Target, a type II toxin-antitoxin system HicA family toxin from a Phycisphaerales bacterium: MPLPKGLRPRQVVRALQRAGWTVARQAGGHLILSKPGRRPIPVPQHKTIKTGLLRRIIVEAGLTVDEFNDLR

Starting antibody Fv, with heavy (HC) and light (LC) chains each numbered sequentially: VH: QVQLVQSGAEVKKPGSSVKVSCKASGYNFTEGDINWVRQAPGQGLEWMGRINPKKGTTDYNGKFKGRVTITADKSTSTAYMELSSLRSEDTAVYYCARTEPILNFIMYWGQGTLVTVSS VL: DIVMTQTPLSLPVTPGEPASISCRSSKSLVDSDGDTLLYWYLQKPGQSPQLLIYQLSYRLSGVPDRFSGSGSGTDFTLKISRVEAEDVGVYYCAQNLEKPYTFGGGTKVEIK

Co-folded model of the target and the binder:
Amino acid sequence: MPLPKGLRPRQVVRALQRAGWTVARQAGGHLILSKPGRRPIPVPQHKTIKTGLLRRIIVEAGLTVDEFNDLR
Amino acid sequence: QVQLVQSGAEVKKPGSSVKVSCKASGYNFTEGDINWVRQAPGQGLEWMGRINPKKGTTDYNGKFKGRVTITADKSTSTAYMELSSLRSEDTAVYYCARTEPILNFIMYWGQGTLVTVSS
Amino acid sequence: DIVMTQTPLSLPVTPGEPASISCRSSKSLVDSDGDTLLYWYLQKPGQSPQLLIYQLSYRLSGVPDRFSGSGSGTDFTLKISRVEAEDVGVYYCAQNLEKPYTFGGGTKVEIK
């Protein structure tokens, strides 16, 4: 499955929440999500998520693209 | 770290107005609403209204319609709530509170401002 | 306006015992995306409210796992599995599905 284009931040956060991530705090125009044992993931608060950033988020979340697409 | 710092306590007479300030730091002030919530002594929380600092649009609780004005100054990252025609029932702690703009819920609160309305 | 009704108004608890707080909304809080827009705040004595639970059941990071939120579209419960002294304060449920945003009347949790 190809990376989706034009995702809004809420769609990305929803997938991360379904993968066990929760909101921790806000910093520097980003919503910070956390999961025990992993580095926090910043999600930009007001822009469509570009594919390069989306790929990084998916990798940092420990997901495949297919797993991410099933969770969004 | 997100901070909302409010102006100090005020004592006002009935019929006058009060304007409470809320200075935001630690985030882009134009991203996310500033809400105003009050709490009368010994009572619960009551949402008064909000402003979108980017667009300047507002919504008010109809209970306060005509008496509450919420504004924002982007240059100072400061929101204001003005309540006019004060009554003794308006004695309360007034909070500003920031909405997280992705999930759209109130996440961060100011320290509160006590406004006392008495003769 | 959506009316939020909390019970009980006062909840004295022995430390280490469970606590359960009920909240009921006059209208379903499920939005068009299927998210339930129900939130739990704690106001500790002398402090501003702080968020504990967002969208029905998600704990904000740093909130102890002894807190859990659950419910349907109109009936909601906050459970504390073992109450600790730091948990005292007034708990409020809240909705942001529709403006005006509304809060429950509060539940005061105290150590007896």

All structures and binding effects here come from computation rather than measurement.

## Step 1

HC glycine 26 to arginine accompanies HC glutamate 100 to tyrosine. Gly26 grazes target Gly28; Glu100 contacts target Leu31 and hydrogen-bonds to Gln45. Is the variant predicted to bind worse than the starting design?

Prediction: Yes, far worse. It cannot be placed reliably, and either bulkier residue could be responsible.

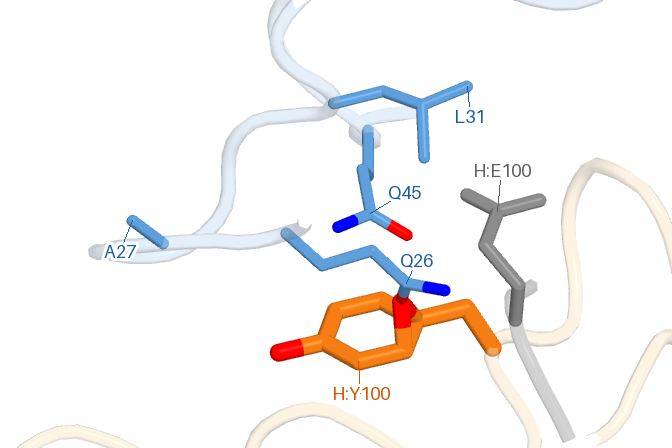
HC glutamate 100 to tyrosine near target Gln26, Leu31 and Gln45, with the old side chain gray, the new orange and the target blue. These views use one predicted model apiece and draw its polar contacts as dashes; the text counts only contacts that most of the models share.

## Step 2

HC Ile102 nestles among target Pro9, Arg10, Val13, Leu31 and Gln45. Does changing isoleucine 102 to methionine tighten or loosen the modelled complex?

Prediction: It loosens it greatly, leaving the pose uncertain. This largely hydrophobic patch may need isoleucine's compact, branched shape.

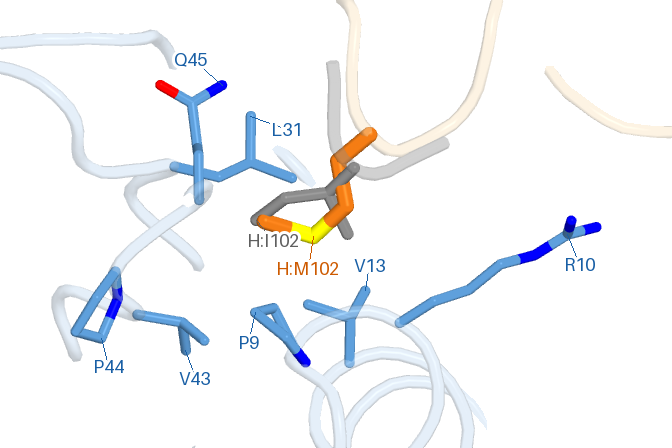
HC isoleucine 102 to methionine among target Pro9, Val13 and Leu31.

## Step 3

LC Tyr54 contacts and hydrogen-bonds to target Gln17 and Val23. LC Ser61 touches target Ala24 and bonds to Ser34 and Val23's backbone. Tyrosine 54 to alanine with serine 61 to glutamate: keep or toss?

Prediction: Toss; binding worsens sharply, with no dependable pose. Losing the ring or crowding serine's site could explain it.

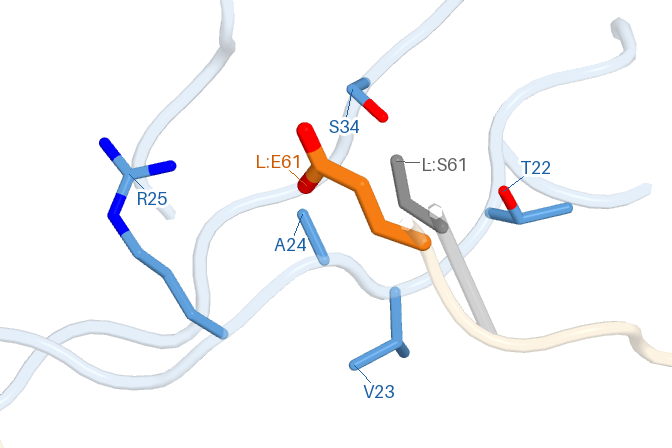
LC serine 61 to glutamate, overlaid on the earlier pose near target Val23, Ala24 and Ser34.

## Step 4

HC Lys55 has no steady target contact, while HC Glu100 reaches target Leu31 and Gln45. Is predicted binding enhanced by lysine 55 to aspartate plus glutamate 100 to alanine?

Prediction: No, diminished. Asp55 makes no lasting contact, and Ala100 only brushes target Gln26 and Gln45. Lost reach is plausible, though neither change is isolated.

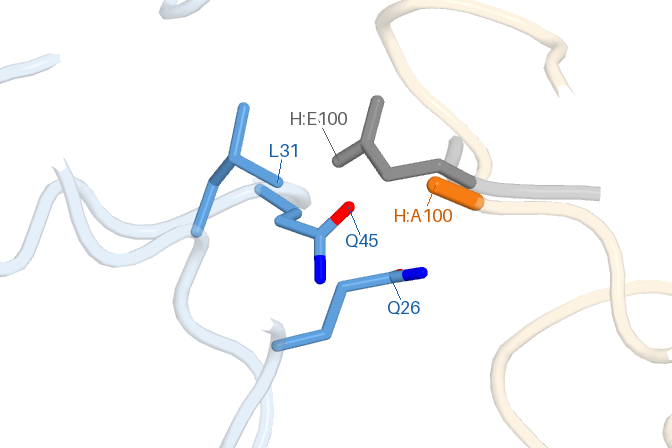
HC glutamate 100 to alanine beside target Gln26, Leu31 and Gln45.

## Step 5

HC asparagine 52 to aspartate joins LC aspartate 33 to glutamate. Asn52 lacks steady target contact; Asp33 salt-bridges target Arg10 and makes a backbone hydrogen bond with Arg14. Does predicted binding go up, down or stay flat?

Prediction: Up, making this the current lead. Glu33 salt-bridges both arginines, while Asp52 stays off the interface. Longer reach or added negative charge might suit this basic target.

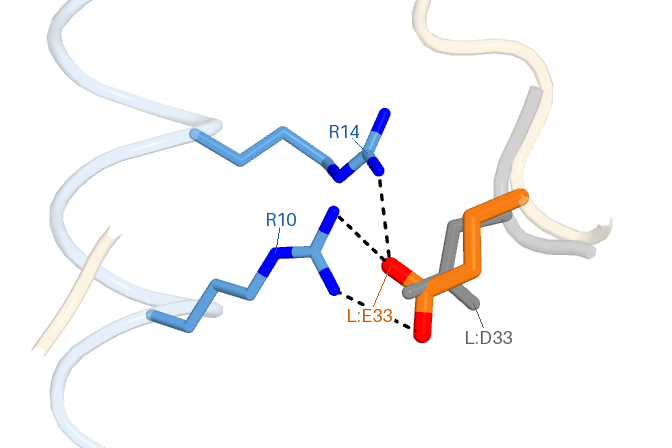
LC aspartate 33 to glutamate with target Arg10 and Arg14.

## Step 6

LC Leu56, in CDR-L2, makes no steady target contact. Is leucine 56 to glycine predicted to bind worse than the current lead?

Prediction: No, better, so it is carried forward. Gly56 also stays clear. HC Leu103 gains contact with target Leu31, but HC Glu31, Glu100 and Ile102 lose target His46, Gln45 and Val13, respectively. These contacts do not explain the gain.

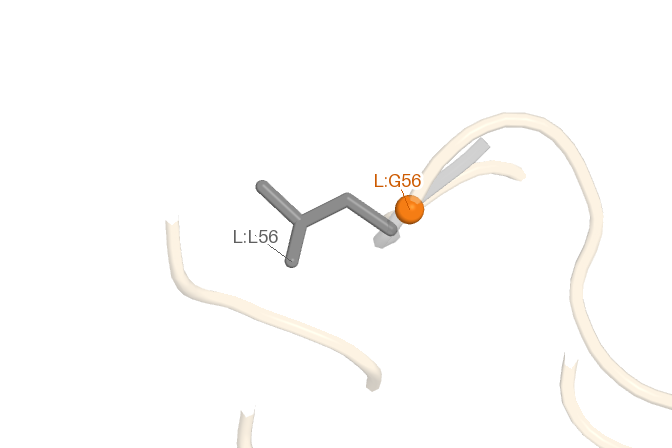
LC leucine 56 to glycine, with no target residue close enough to draw.

## Step 7

HC Glu100 now rests against target Leu31. Does glutamate 100 to aspartate tighten or loosen the modelled complex?

Prediction: It loosens it greatly. Asp100 hydrogen-bonds to target Gln26 and Gln45 but leaves Leu31, and HC Phe105 replaces Met107 against target Val23. The shorter side chain may buy its bonds by distorting CDR-H3.

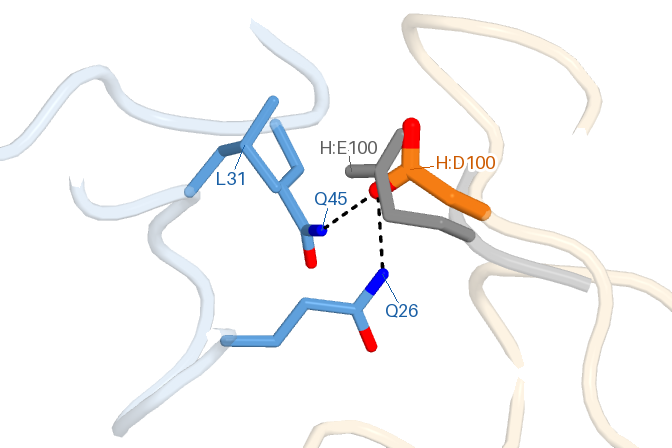
HC glutamate 100 to aspartate near target Gln26, Leu31 and Gln45.

## Step 8

HC Arg98, at the base of CDR-H3, hydrogen-bonds to target Gln26. Arginine 98 to glutamine: keep or toss?

Prediction: Keep; binding improves, giving a new lead. Gln98 preserves the bond, HC Glu100 touches target Gln26 and regains Gln45, and HC Ile102 recovers target Val13. A smaller, neutral residue probably suits the positively charged target.

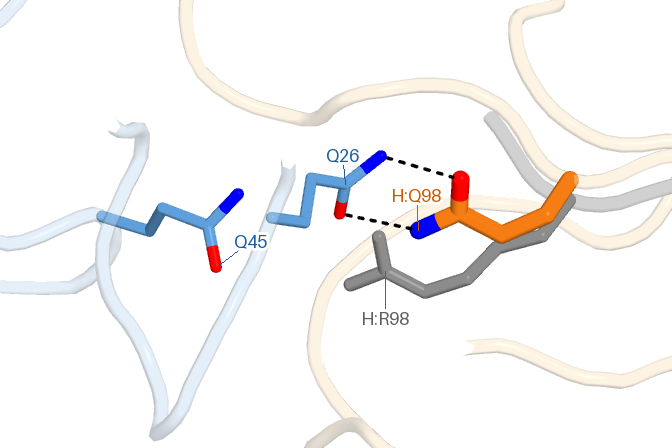
HC arginine 98 to glutamine near target Gln26 and Gln45.

## Step 9

HC Glu100 lies against target Gln26 and Leu31 and hydrogen-bonds to Gln45. Is predicted binding enhanced by glutamate 100 to leucine?

Prediction: No, diminished. Leu100 keeps the packing but cannot make the bond, and HC Met107 loses target Arg25 and Gln26. The site seems to favor both glutamate's length and its polar tip.

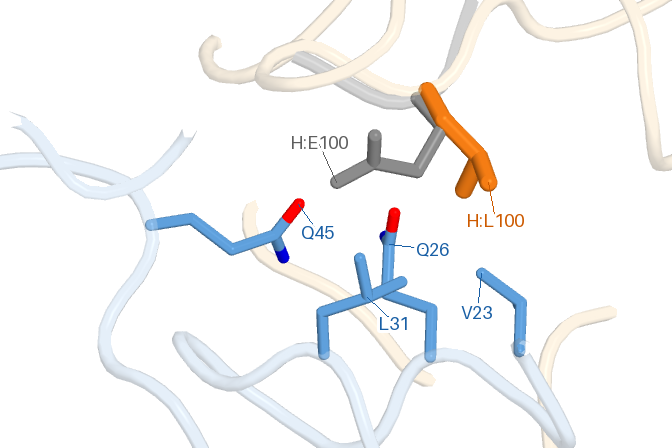
HC glutamate 100 to leucine beside target Gln26, Leu31 and Gln45.

## Step 10

HC Ile102 fills the patch around target Val13 and Leu31, and LC Asp31 salt-bridges target Arg10. With isoleucine 102 to leucine and aspartate 31 to tyrosine, is predicted binding up, down or flat?

Prediction: Far down, without a trustworthy pose. Altered branching, lost charge or both could be responsible.

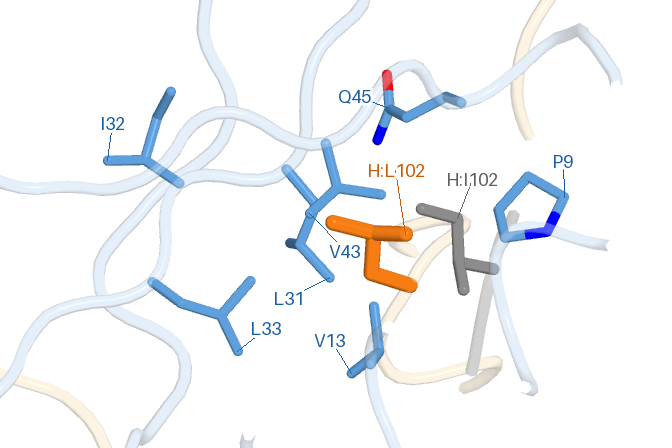
HC isoleucine 102 to leucine, overlaid on the earlier pose near target Pro9, Val13 and Leu31.

## Step 11

HC Thr99, in CDR-H3, has no lasting target contact. Is threonine 99 to asparagine predicted to bind worse than the current lead?

Prediction: Yes, far worse. Asn99 makes none either, but HC Gln98 loses its bond to target Gln26, and HC Glu100 loses target Gln26 and Gln45. Threonine likely holds its neighbors in position.

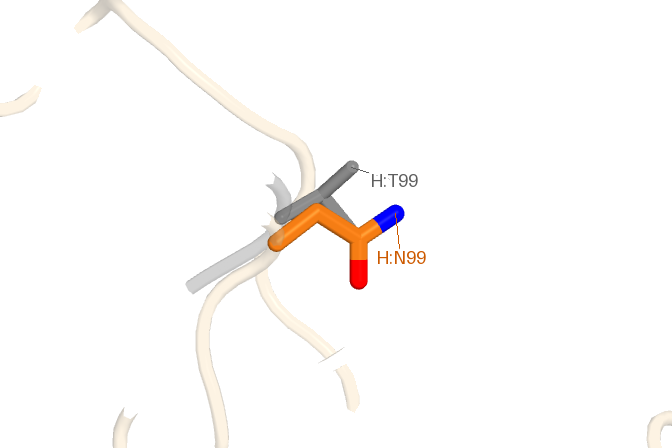
HC threonine 99 to asparagine, with no target residue within drawing range.

## Step 12

HC Gln98 bonds to target Gln26, and LC Glu33 salt-bridges target Arg10 and Arg14. Do glutamine 98 to arginine and glutamate 33 to aspartate together tighten or loosen the modelled complex?

Prediction: They loosen it greatly. Both keep those bonds, but HC Glu100 loses its bond to target Gln45 and HC Met107 leaves target Gln26. Arginine may be unsettling the loop.

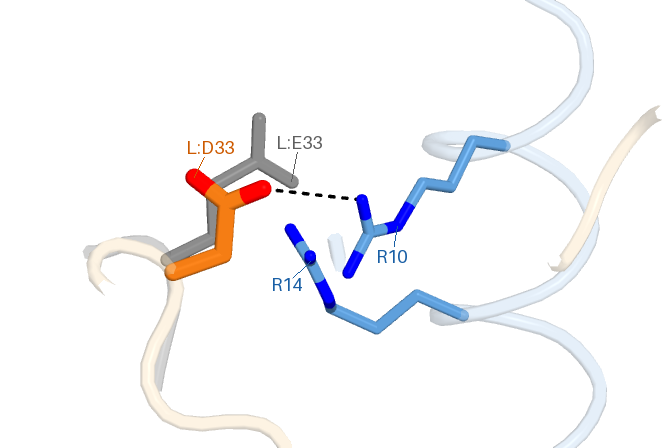
LC glutamate 33 to aspartate facing target Arg10 and Arg14.

## Step 13

LC Glu33 lies along target Arg10 and pairs with both it and Arg14. Glutamate 33 to aspartate alone: keep or toss?

Prediction: Either; binding is about the same, and the lead retains glutamate. Asp33 keeps both salt bridges, suggesting that charge matters more than length. This implicates HC Arg98 in step 12 and cautions against crediting Glu33 for step 5.

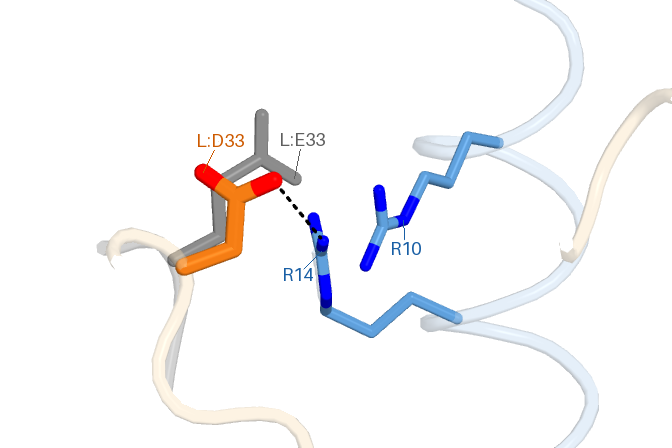
LC glutamate 33 to aspartate beside target Arg10 and Arg14.

## Step 14

LC Asp35 salt-bridges target Arg10 and Arg14, while LC Arg59 skims target Thr22. Is predicted binding enhanced by aspartate 35 to arginine with arginine 59 to histidine?

Prediction: No, severely diminished, with no reliable placement. Repulsion between Arg35 and the target arginines is plausible, though His59 may contribute.

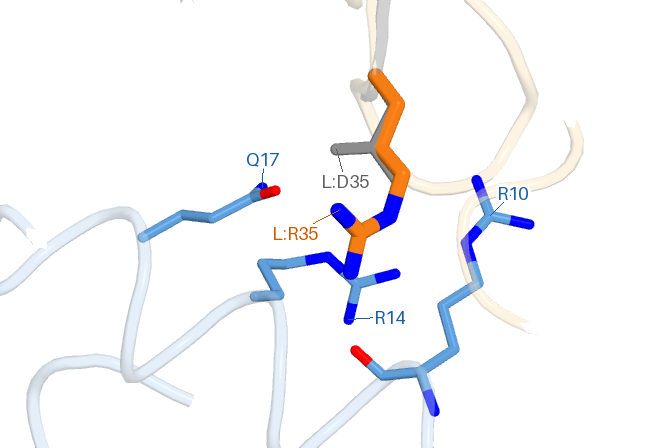
LC aspartate 35 to arginine, overlaid on the earlier pose near target Arg10 and Arg14.

## Step 15

LC Tyr58 leans on target Gln17. Does tyrosine 58 to glutamine send predicted binding up, down or leave it flat?

Prediction: Flat, so the lead stands. Gln58 only grazes target Thr22, and LC Tyr54 also loses target Gln17. Those Gln17 contacts appear dispensable.

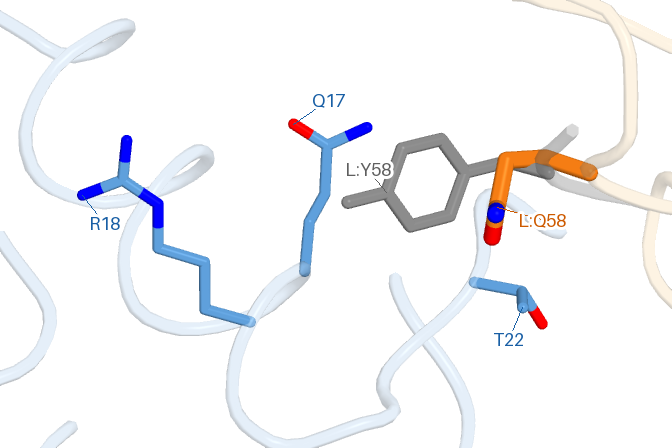
LC tyrosine 58 to glutamine near target Gln17, Arg18 and Thr22.

## Step 16

HC Gln98 hydrogen-bonds to target Gln26. Is glutamine 98 to asparagine predicted to bind worse than the current lead?

Prediction: No, about equally, and glutamine stays. Asn98 keeps the bond, although HC Met107 leaves target Val23. Either neutral amide seems adequate.

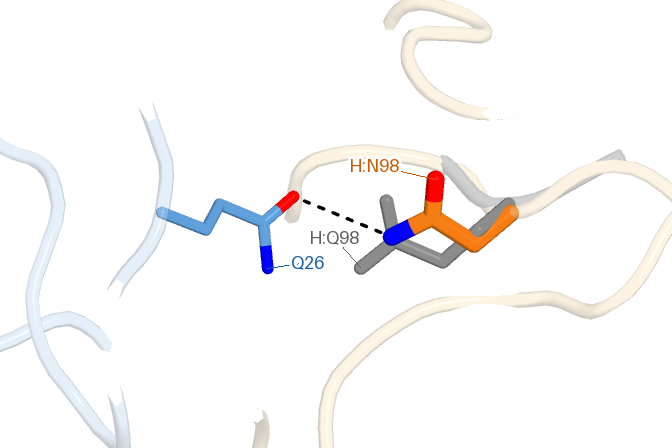
HC glutamine 98 to asparagine beside target Gln26.

## Step 17

LC Glu33 pairs with target Arg10 and Arg14; LC Tyr54 contacts and bonds to target Gln17 and Val23. Do glutamate 33 to aspartate and tyrosine 54 to lysine tighten or loosen the modelled complex?

Prediction: They loosen it greatly, leaving the pose unresolved. Since Asp33 alone is tolerated, Lys54 is the likely cause, removing the ring against target Val23 and adding positive charge.

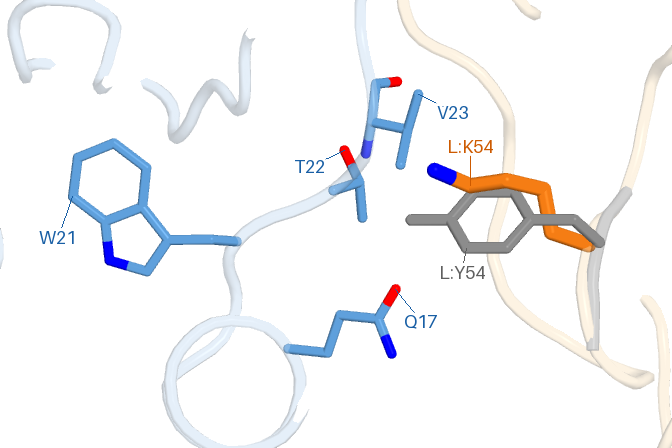
LC tyrosine 54 to lysine, overlaid on the earlier pose near target Gln17 and Val23.

## What the target wants

The best design comes from step 8 and is predicted to bind far better than the start, with a confidently modelled interface. It carries HC asparagine 52 to aspartate, HC arginine 98 to glutamine, LC aspartate 33 to glutamate and LC leucine 56 to glycine.

Final sequence: VH: QVQLVQSGAEVKKPGSSVKVSCKASGYNFTEGDINWVRQAPGQGLEWMGRIDPKKGTTDYNGKFKGRVTITADKSTSTAYMELSSLRSEDTAVYYCAQTEPILNFIMYWGQGTLVTVSS VL: DIVMTQTPLSLPVTPGEPASISCRSSKSLVDSEGDTLLYWYLQKPGQSPQLLIYQGSYRLSGVPDRFSGSGSGTDFTLKISRVEAEDVGVYYCAQNLEKPYTFGGGTKVEIK

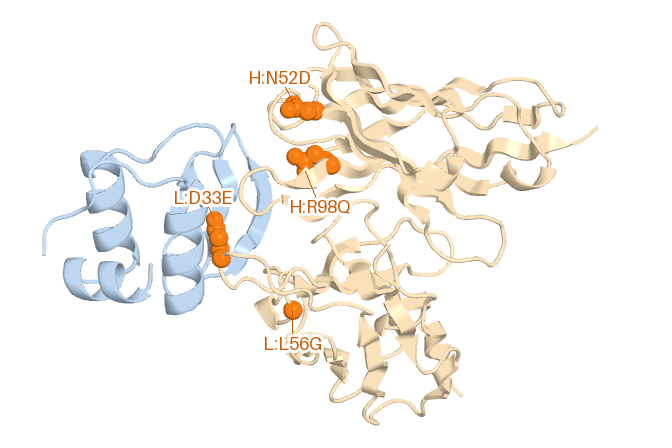
The final complex, with the target pale blue, the binder pale orange and changed side chains as orange spheres.

In CDR-H3, the predictions favor HC Ile102, beside Leu103, on the hydrophobic patch around target Val13 and Leu31. They favor a neutral amide at HC 98 for target Gln26, threonine at HC 99, and glutamate at HC 100 to span target Leu31 and Gln45.

On the light chain, they favor acids at LC 31, 33 and 35 facing target Arg10 and Arg14, with either length accepted at 33. They also favor LC Tyr54 and Ser61 along the target strand around Val23, and glycine at LC 56, while LC 58 tolerates glutamine. Evidence for LC 31, 35 and 61 comes only from paired changes.

The predictions argue against adding positive charge at the interface, reshaping HC Ile102 or Glu100, and assuming that a residue without target contacts is free to change.